Designing a nanobody against bacterial acylphosphatase

The target is a bacterial acylphosphatase: MTDKANATCRKIHVTGRVQGVGFRAWTQDQAHELGVTGWVRNNPDGSVTALACGDTETLKRFGERLQDGPVAASVDELRTETADQADAPPSGFSIHK

The starting nanobody, numbered sequentially along its chain, is: QVQLVESGGGLVQAGGSLRLSCAASGRTSKIQSMGWFRQAPGKEREIVGAINWRDGSTYYADSVRGRVTISRDYAQNTVYLQMNSLKPEDTAVYYCAAERIYYIDGFPTEEEYSYWGQGTQVTVSS

Here is the predicted structure of the unmutated complex.
């Protein structure tokens, strides 16, 4: 039995040059590699929001990757907060419009 | 790449005071939180307290509340842990830690801090 009793969801807010640079596709790739479920979307103000669910260590690794971003991106700030698991998809990691 | 170096540890009598420093270097402009942790012999490492780099707010563990103060020197990227009314049970290796992710609804847990110093020994004699 894995010790996953503390699995959580986090809403992650990313600012910087993060739209039009492949950020959402790259984020999905990172989520698939780490086993994170959730989604990522562009916001009208130029920022990106992701919902990410997994255990604490996985979410820490995911956040660290997002803070670096793909080569074309420039992340100014990554902010995170606890999110309701009811907001998460049952599986997978999708790109929202 | 953030490097952290603790200093200021040593031997102090019970009831005394000690100030620890943690100097950050490297990519310090994105630090969002710094924390102090300690590990006594044979015990798990535990949080002492933390400071939010954005707004300066602090958190202190119940075991030290009222006896410690965390402060920062913005110009030198240094955080301090002022410890007063020291007790023999405060004897431990003290570690400073930093994180670049901003946690809106609280401070990072121990495993969520990405950067750690090597520690400084504090010994409180009776």
């Amino acid at each position: 039995m894995t010790d996953k009793a503390n699995a959580t969801c986090r809403k992650i807010h990313v600012t910087g040059r993060v739209q039009g640079v492949g950020f959402r596709a790259w984020t999905q790739d990172q989520a698939h590699e780490l086993g994170v479920t959730g989604w990522v979307r562009n916001n009208p103000d130029g920022s990106v929001t992701a919902l990410a669910c997994g255990d604490t260590e996985t979410l820490k690794r995911f956040g660290e990757r997002l803070q670096d971003g793909p080569v074309a991106a420039s992340v100014d700030e990554l902010r995170t907060e606890t999110a309701d698991q009811a907001d998460a998809p049952p599986s997978g990691f999708s790109i929202h419009k | 790449q953030v490097q952290l170096v603790e200093s200021g540890g040593g031997l102090v009598q019970a009831g005394g005071s000690l100030r620890l420093s943690c100097a950050a270097s490297g990519r310090t402009s994105k630090i969002q939180s710094m924390g102090w942790f300690r590990q006594a012999p044979g015990k798990e490492r535990e949080i002492v307290g933390a400071i939010n780099w954005r707004d300066g707010s602090t958190y202190y563990a119940d075991s030290v509340r009222g006896r410690v103060t965390i402060s920062r020197d913005y110009a030198q990227n240094t955080v301090y842990l002022q410890m007063n009314s020291l007790k023999p049970e405060d004897t431990a290796v003290y570690y400073c830690a930093a994180e670049r992710i901003y946690y809106i609804d609280g401070f990072p847990t121990e495993e969520e801090y990405s950067y750690w110093g090597q520690g400084t020994q504090v010994t409180v004699s009776s």

Every structure and outcome here is a computed prediction, untested by experiment.

Suppose we introduce Y102F+Y103N into the binder's CDR3 loop. What happens to binding?

Result: Predicted binding decreases. The binder's Tyr102 pairs its backbone with Leu78 and Thr80 on a target strand and rests against Arg79, while Tyr103 lies against the target's Arg10 and Thr80. The candidate cannot be placed reliably, so the cause is uncertain, but losing a hydroxyl at 102 or a ring at 103 may loosen this fit.

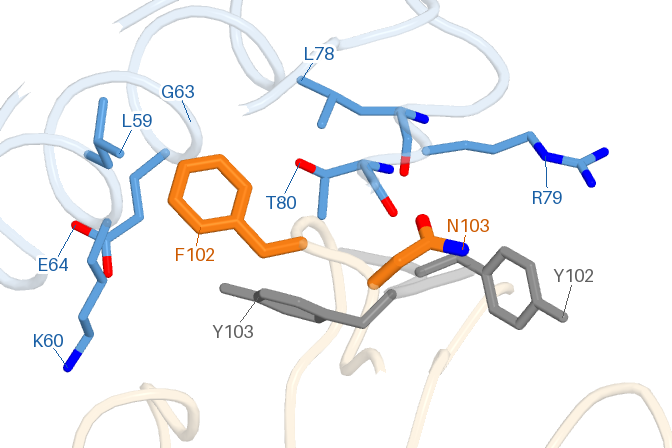
Y102F+Y103N overlaid on the earlier pose near target Leu78, Arg79 and Thr80, with old side chains gray, new ones orange and target residues blue. Only one of the repeated predictions is pictured each time, with dashes for its possible hydrogen bonds; the text counts only contacts that most of the models share.

What does R54D+Y113I do to the binding of the starting design?

Result: It greatly impairs predicted binding, and no dependable pose emerges. Arg54 in CDR2 forms a salt bridge with the target's Glu77, despite the like-charged target Arg79 nearby. Aspartate would probably repel Glu77 instead. Tyr113 in CDR3 only grazes the target's Lys60, though its replacement may also matter.

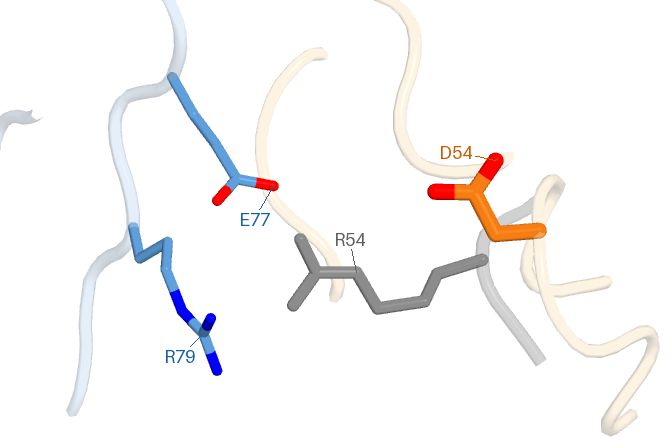
R54D overlaid on the earlier pose beside target Glu77 and Arg79.

What happens to affinity when D105Y+E112Q is introduced into CDR3?

Result: Predicted affinity falls sharply, leaving the binding mode unclear. The binder's Asp105 and Glu112 both form salt bridges with the target's Arg10, and Asp105 also hydrogen-bonds to Thr82. Both replacements are neutral, which likely deprives Arg10 of its charged partners.

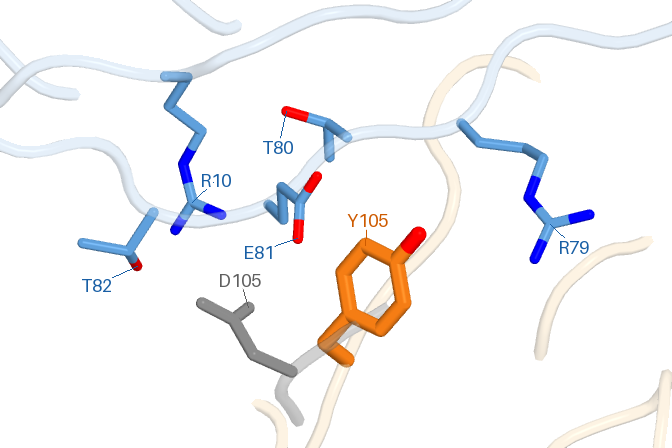
D105Y overlaid on the earlier pose near target Arg10, Glu81 and Thr82.

Suppose the starting design receives I101P+Y103N. How does binding change?

Result: Predicted binding decreases greatly, with no trustworthy pose. Ile101 in CDR3 nestles against the target's Gly63, Leu78 and Thr80, between helix and strand. Proline could distort the binder's backbone just where it pairs with that strand, and asparagine again removes the ring that lies against the target's Arg10.

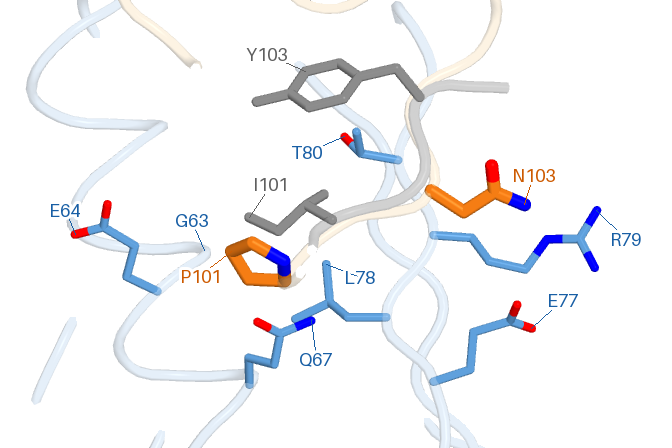
I101P+Y103N overlaid on the earlier pose near target Gly63, Leu78 and Thr80.

What does R100N+S114T, both in CDR3, do to binding?

Result: It enhances predicted binding. The binder's Arg100 hydrogen-bonds to the target's Gln67 and forms a salt bridge with Asp68, whereas Asn100 merely brushes Gln67, against which the binder's Ile101 now settles. Thr114 keeps the serine's hydrogen bond to the target's Glu64 and adds one to Lys60. These gains along the helix may outweigh the lost salt bridge. The candidate becomes the best design so far, and both mutations carry forward.

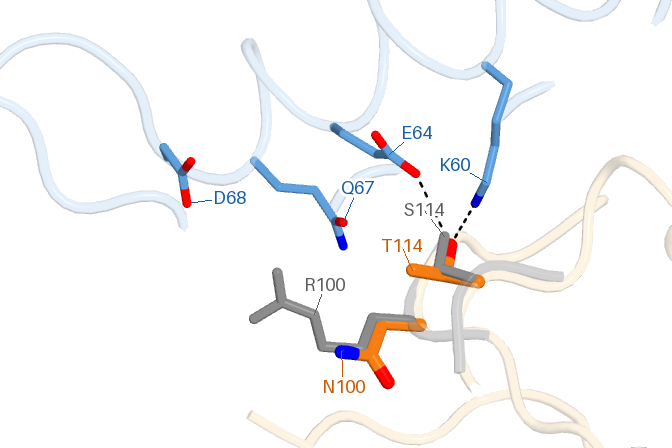
R100N+S114T with target Lys60, Glu64, Gln67 and Asp68.

What happens to affinity when I101T+E111H is added to that design?

Result: Predicted affinity rises. Thr101 gives up the isoleucine's contact with the target's Gly63 but still fits against Leu78 and Thr80, and it hydrogen-bonds to Gln67. Threonine is branched like isoleucine yet carries a hydroxyl, which plausibly suits this partly polar spot. His111 in CDR3 rests on the target's Thr56, as the glutamate did. Both mutations join the best design so far, though their effects cannot be separated.

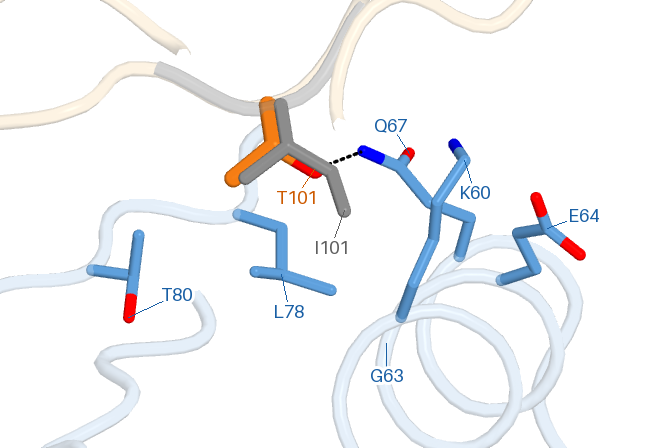
I101T with target Gly63, Gln67, Leu78 and Thr80.

Suppose we now introduce N100D+I104Y+H111Y. What happens to binding?

Result: Predicted binding decreases steeply, and the pose is uncertain. Ile104 in CDR3 lies along the target's Arg79, Thr80 and Glu81, pairing its backbone with Thr80, and tyrosine may be too bulky there. Asp100 could bring negative charge near the target's Asp68, while Tyr111 enlarges the side chain facing Thr56. Any of these might be responsible.

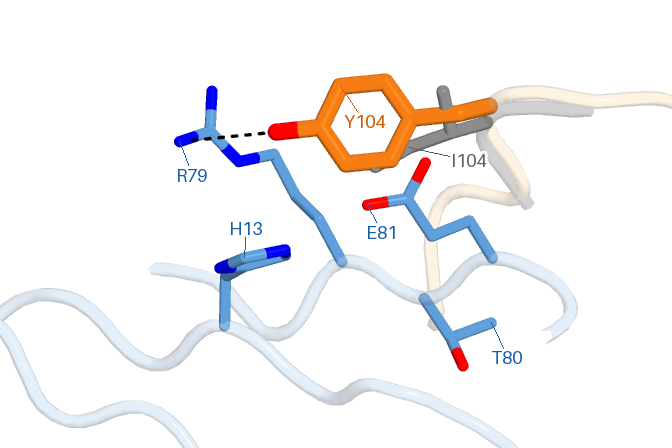
I104Y with target His13, Arg79, Thr80 and Glu81.

What does Y103P+H111W do to the binding of the best design so far?

Result: It severely impairs predicted binding, with no reliable placement. Proline removes the Tyr103 ring from the target's Arg10 and Thr80 and constrains the backbone in the middle of the binder's strand-pairing segment. Tryptophan may also be too large for the contact His111 makes with the target's Thr56.

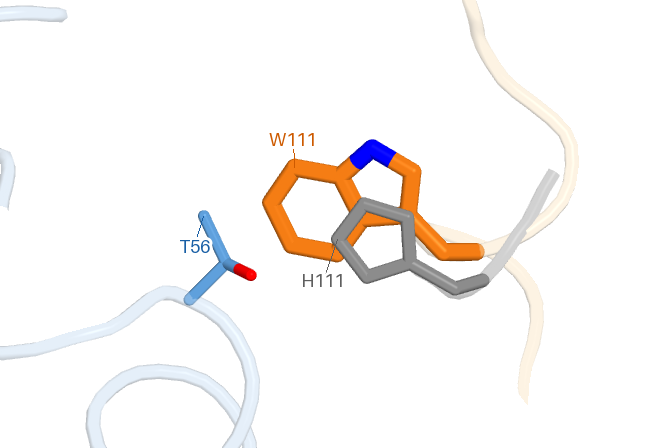
H111W overlaid on the earlier pose beside target Thr56.

What happens to affinity when E99G+D105S is introduced into CDR3?

Result: Predicted affinity falls a long way, and the pose is in doubt. In the best design so far, Glu99 forms a salt bridge with the target's Lys60, while Asp105 touches Glu81 and hydrogen-bonds to Thr82. Glycine cannot make that bridge and may loosen the loop, and serine may be too short to replace the aspartate.

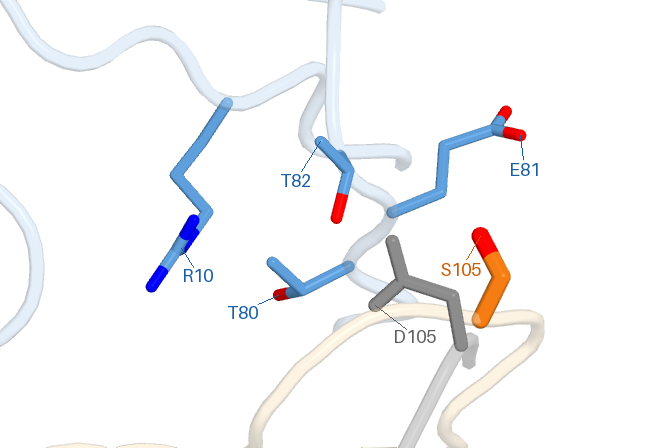
D105S with target Arg10, Thr80, Glu81 and Thr82.

Suppose the mutations are N100Y+Y103P+E112F. How does binding respond?

Result: Predicted binding decreases greatly, without a convincing pose. The binder's Glu112 forms a salt bridge with the target's Arg10 and a backbone hydrogen bond to Lys60. Phenylalanine removes the charge while Pro103 removes the ring, so Arg10 probably loses support from both. Tyr100 adds bulk where asparagine only skims the target's Gln67 and Leu78.

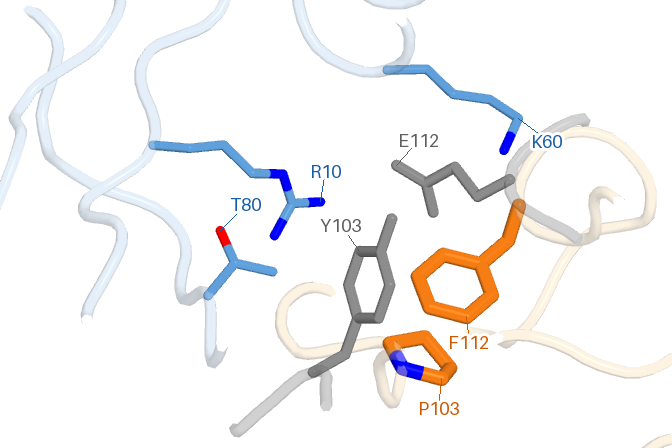
E112F+Y103P overlaid on the earlier pose near target Arg10, Lys60 and Thr80.

What does Y102H+I104K do to binding?

Result: It impairs predicted binding. Both binder positions keep their backbone hydrogen bonds to the target strand, and His102 still rests against the target's Arg79. Lys104 touches the target's Glu81 but loses the isoleucine's packing on Arg79 and Thr80. A positive side chain may be unwelcome beside Arg79, although the smaller ring at 102 could also contribute.

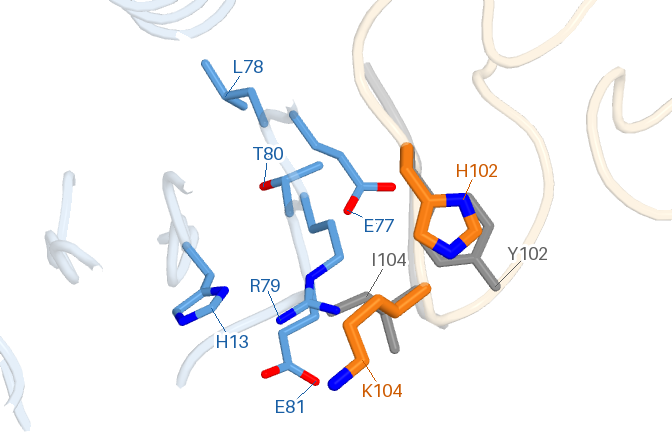
I104K+Y102H with target Leu78, Arg79, Thr80 and Glu81.

What happens to affinity when Y102I+Y103R+D105E is introduced?

Result: Predicted affinity falls sharply, and no pose can be trusted. The binder loses the tyrosine rings that lie against the target's Arg79 and Arg10, and Arg103 would face a like charge in Arg10. Glu105 keeps its negative charge, but its extra length may misalign the hydrogen bonds to the target's Thr82.

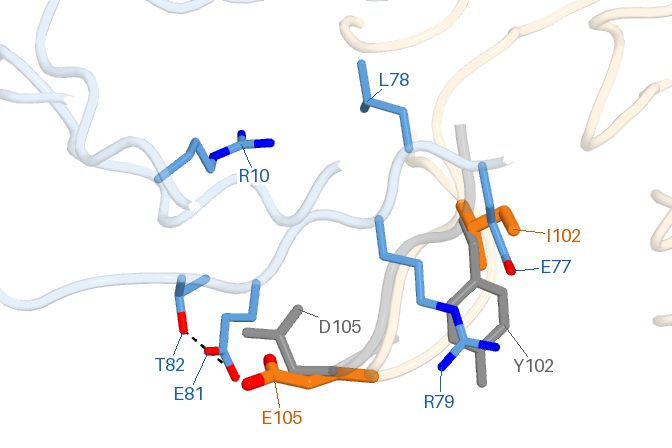
Y102I+D105E with target Arg10, Leu78, Arg79, Glu81 and Thr82.

Suppose we introduce E112K+Y113Q. What happens to binding?

Result: Predicted binding decreases greatly, and the arrangement is unresolved. Lysine reverses the charge of the binder's Glu112, likely turning attraction to the target's Arg10 into repulsion. Tyr113 makes only glancing contact with the target's Lys60, but it could help shape the loop.

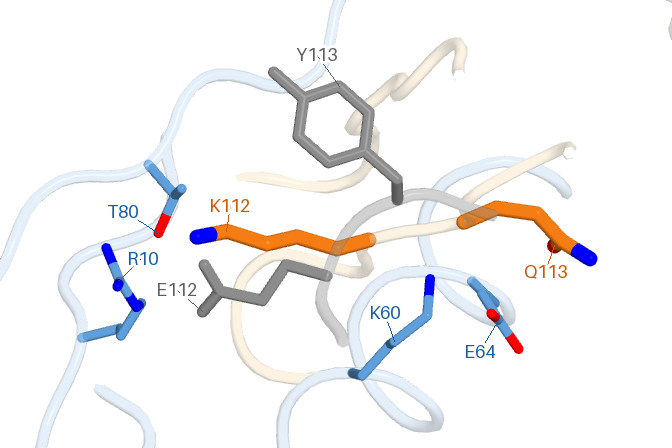
E112K+Y113Q overlaid on the earlier pose near target Arg10 and Lys60.

What does N100R+T101I, which restores the starting residues at these positions, do to binding?

Result: It impairs predicted binding. Arg100 regains its salt bridge with the target's Asp68, and Ile101 touches Gly63 again but lacks the threonine's hydrogen bond to Gln67. Elsewhere, the binder's Tyr113 and Thr114 gain hydrogen bonds to the target's Lys60 and Glu64, while its Gln32, Glu99 and His111 lose contacts with Glu77, Lys60 and Thr56, respectively. Restoring one salt bridge seems not to pay for the wider rearrangement.

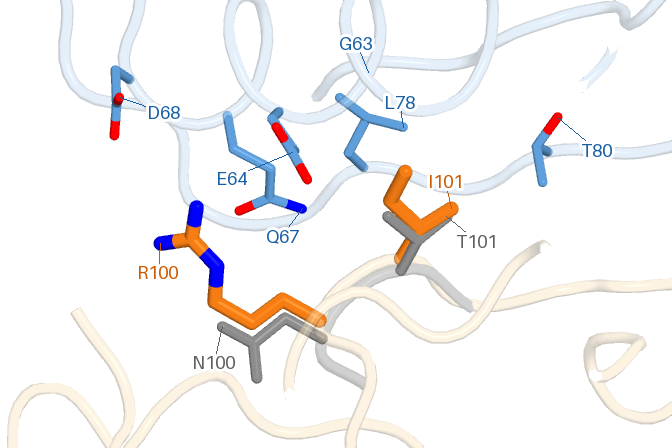
T101I+N100R with target Gly63, Gln67, Asp68, Leu78 and Thr80.

What happens to affinity when Q32R+I104S+H111E is introduced?

Result: Predicted affinity rises. In CDR1, Arg32 replaces the glutamine's hydrogen bond to the target's Glu77 with a salt bridge. Ser104 keeps the backbone pairing with the target's Thr80 and the contact with Arg79, and adds hydrogen bonds to the Thr80 backbone and Glu81, suggesting that a small hydroxyl side chain suits this polar strand. Glu111, the starting residue, still rests on the target's Thr56. The binder's Tyr102 now also touches Glu77, and its Arg54 is no longer close to Arg79. The mutations share the credit and carry forward into the best design so far.

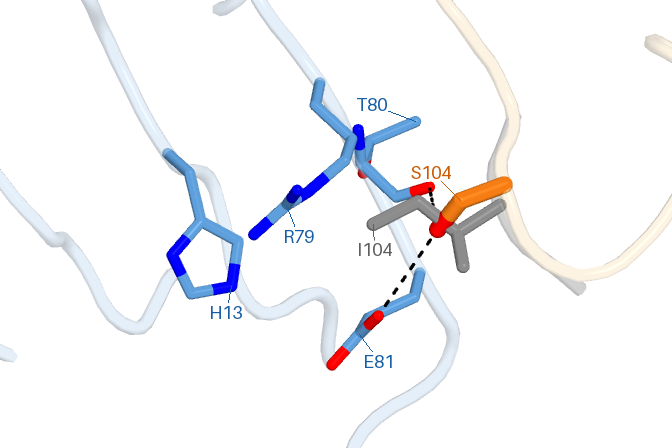
I104S with target His13, Arg79, Thr80 and Glu81.

Suppose this design receives T101I+Y102R+D105L. How does binding change?

Result: Predicted binding decreases steeply, with no credible pose. Ile101 lacks the hydroxyl that bonds to the target's Gln67, and Arg102 would put positive charge beside Arg79. Leu105 can reproduce neither the aspartate's salt bridge with the target's Arg10 nor its side-chain hydrogen bonding to Thr82. These losses may compound one another.

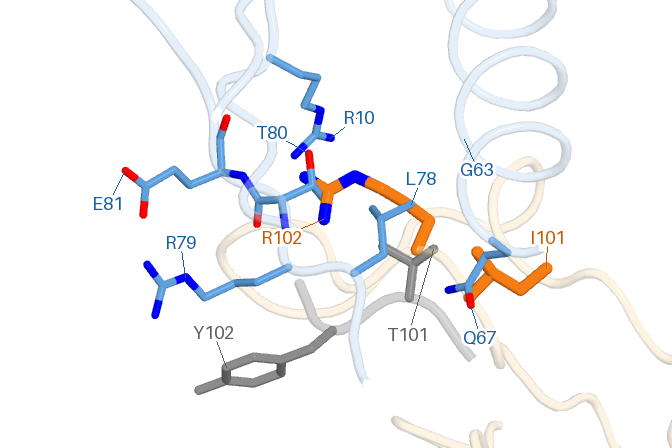
Y102R+T101I overlaid on the earlier pose near target Gln67, Leu78, Arg79 and Thr80.

The best design overall carries Q32R+R100N+I101T+I104S+S114T. It is predicted to bind far better than the starting nanobody, with a confidently modelled interface.

Its sequence is: QVQLVESGGGLVQAGGSLRLSCAASGRTSKIRSMGWFRQAPGKEREIVGAINWRDGSTYYADSVRGRVTISRDYAQNTVYLQMNSLKPEDTAVYYCAAENTYYSDGFPTEEEYTYWGQGTQVTVSS

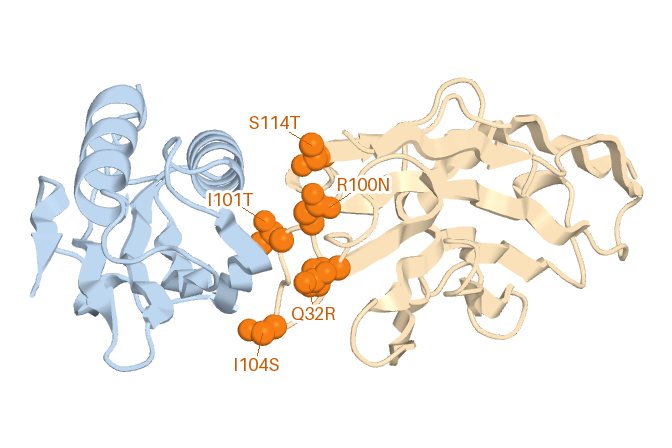
The final complex, with the target pale blue, the binder pale orange and side chains that differ from the start as orange spheres.

What does this target want from a binder? The predictions favor a CDR3 that runs along the target strand from Leu78 to Thr82, held by backbone hydrogen bonds from binder positions 102 and 104. They favor tyrosines at 102 and 103 against the target's arginines, and small hydroxyl side chains on either side: Thr101 for the target's Gln67 and Ser104 for its Thr80 and Glu81.

Around that core, they favor complementary charges. The binder's Asp105 and Glu112 meet the target's Arg10, its Glu99 meets Lys60, and its Arg32 and Arg54 meet Glu77. Binder Thr114 adds a hydrogen bond to Lys60, and binder Lys30 one to the backbone of Val75. Position 100 can do without a salt bridge, and 111 accepts glutamate or histidine.

The predictions disfavor proline at binder positions 101 and 103, large aromatic side chains at 100, 104 and 111, positive charge at 102 through 104, and removing or reversing the charges at 54, 99, 105 and 112. Because every candidate combines mutations, these preferences are inferences rather than isolated effects.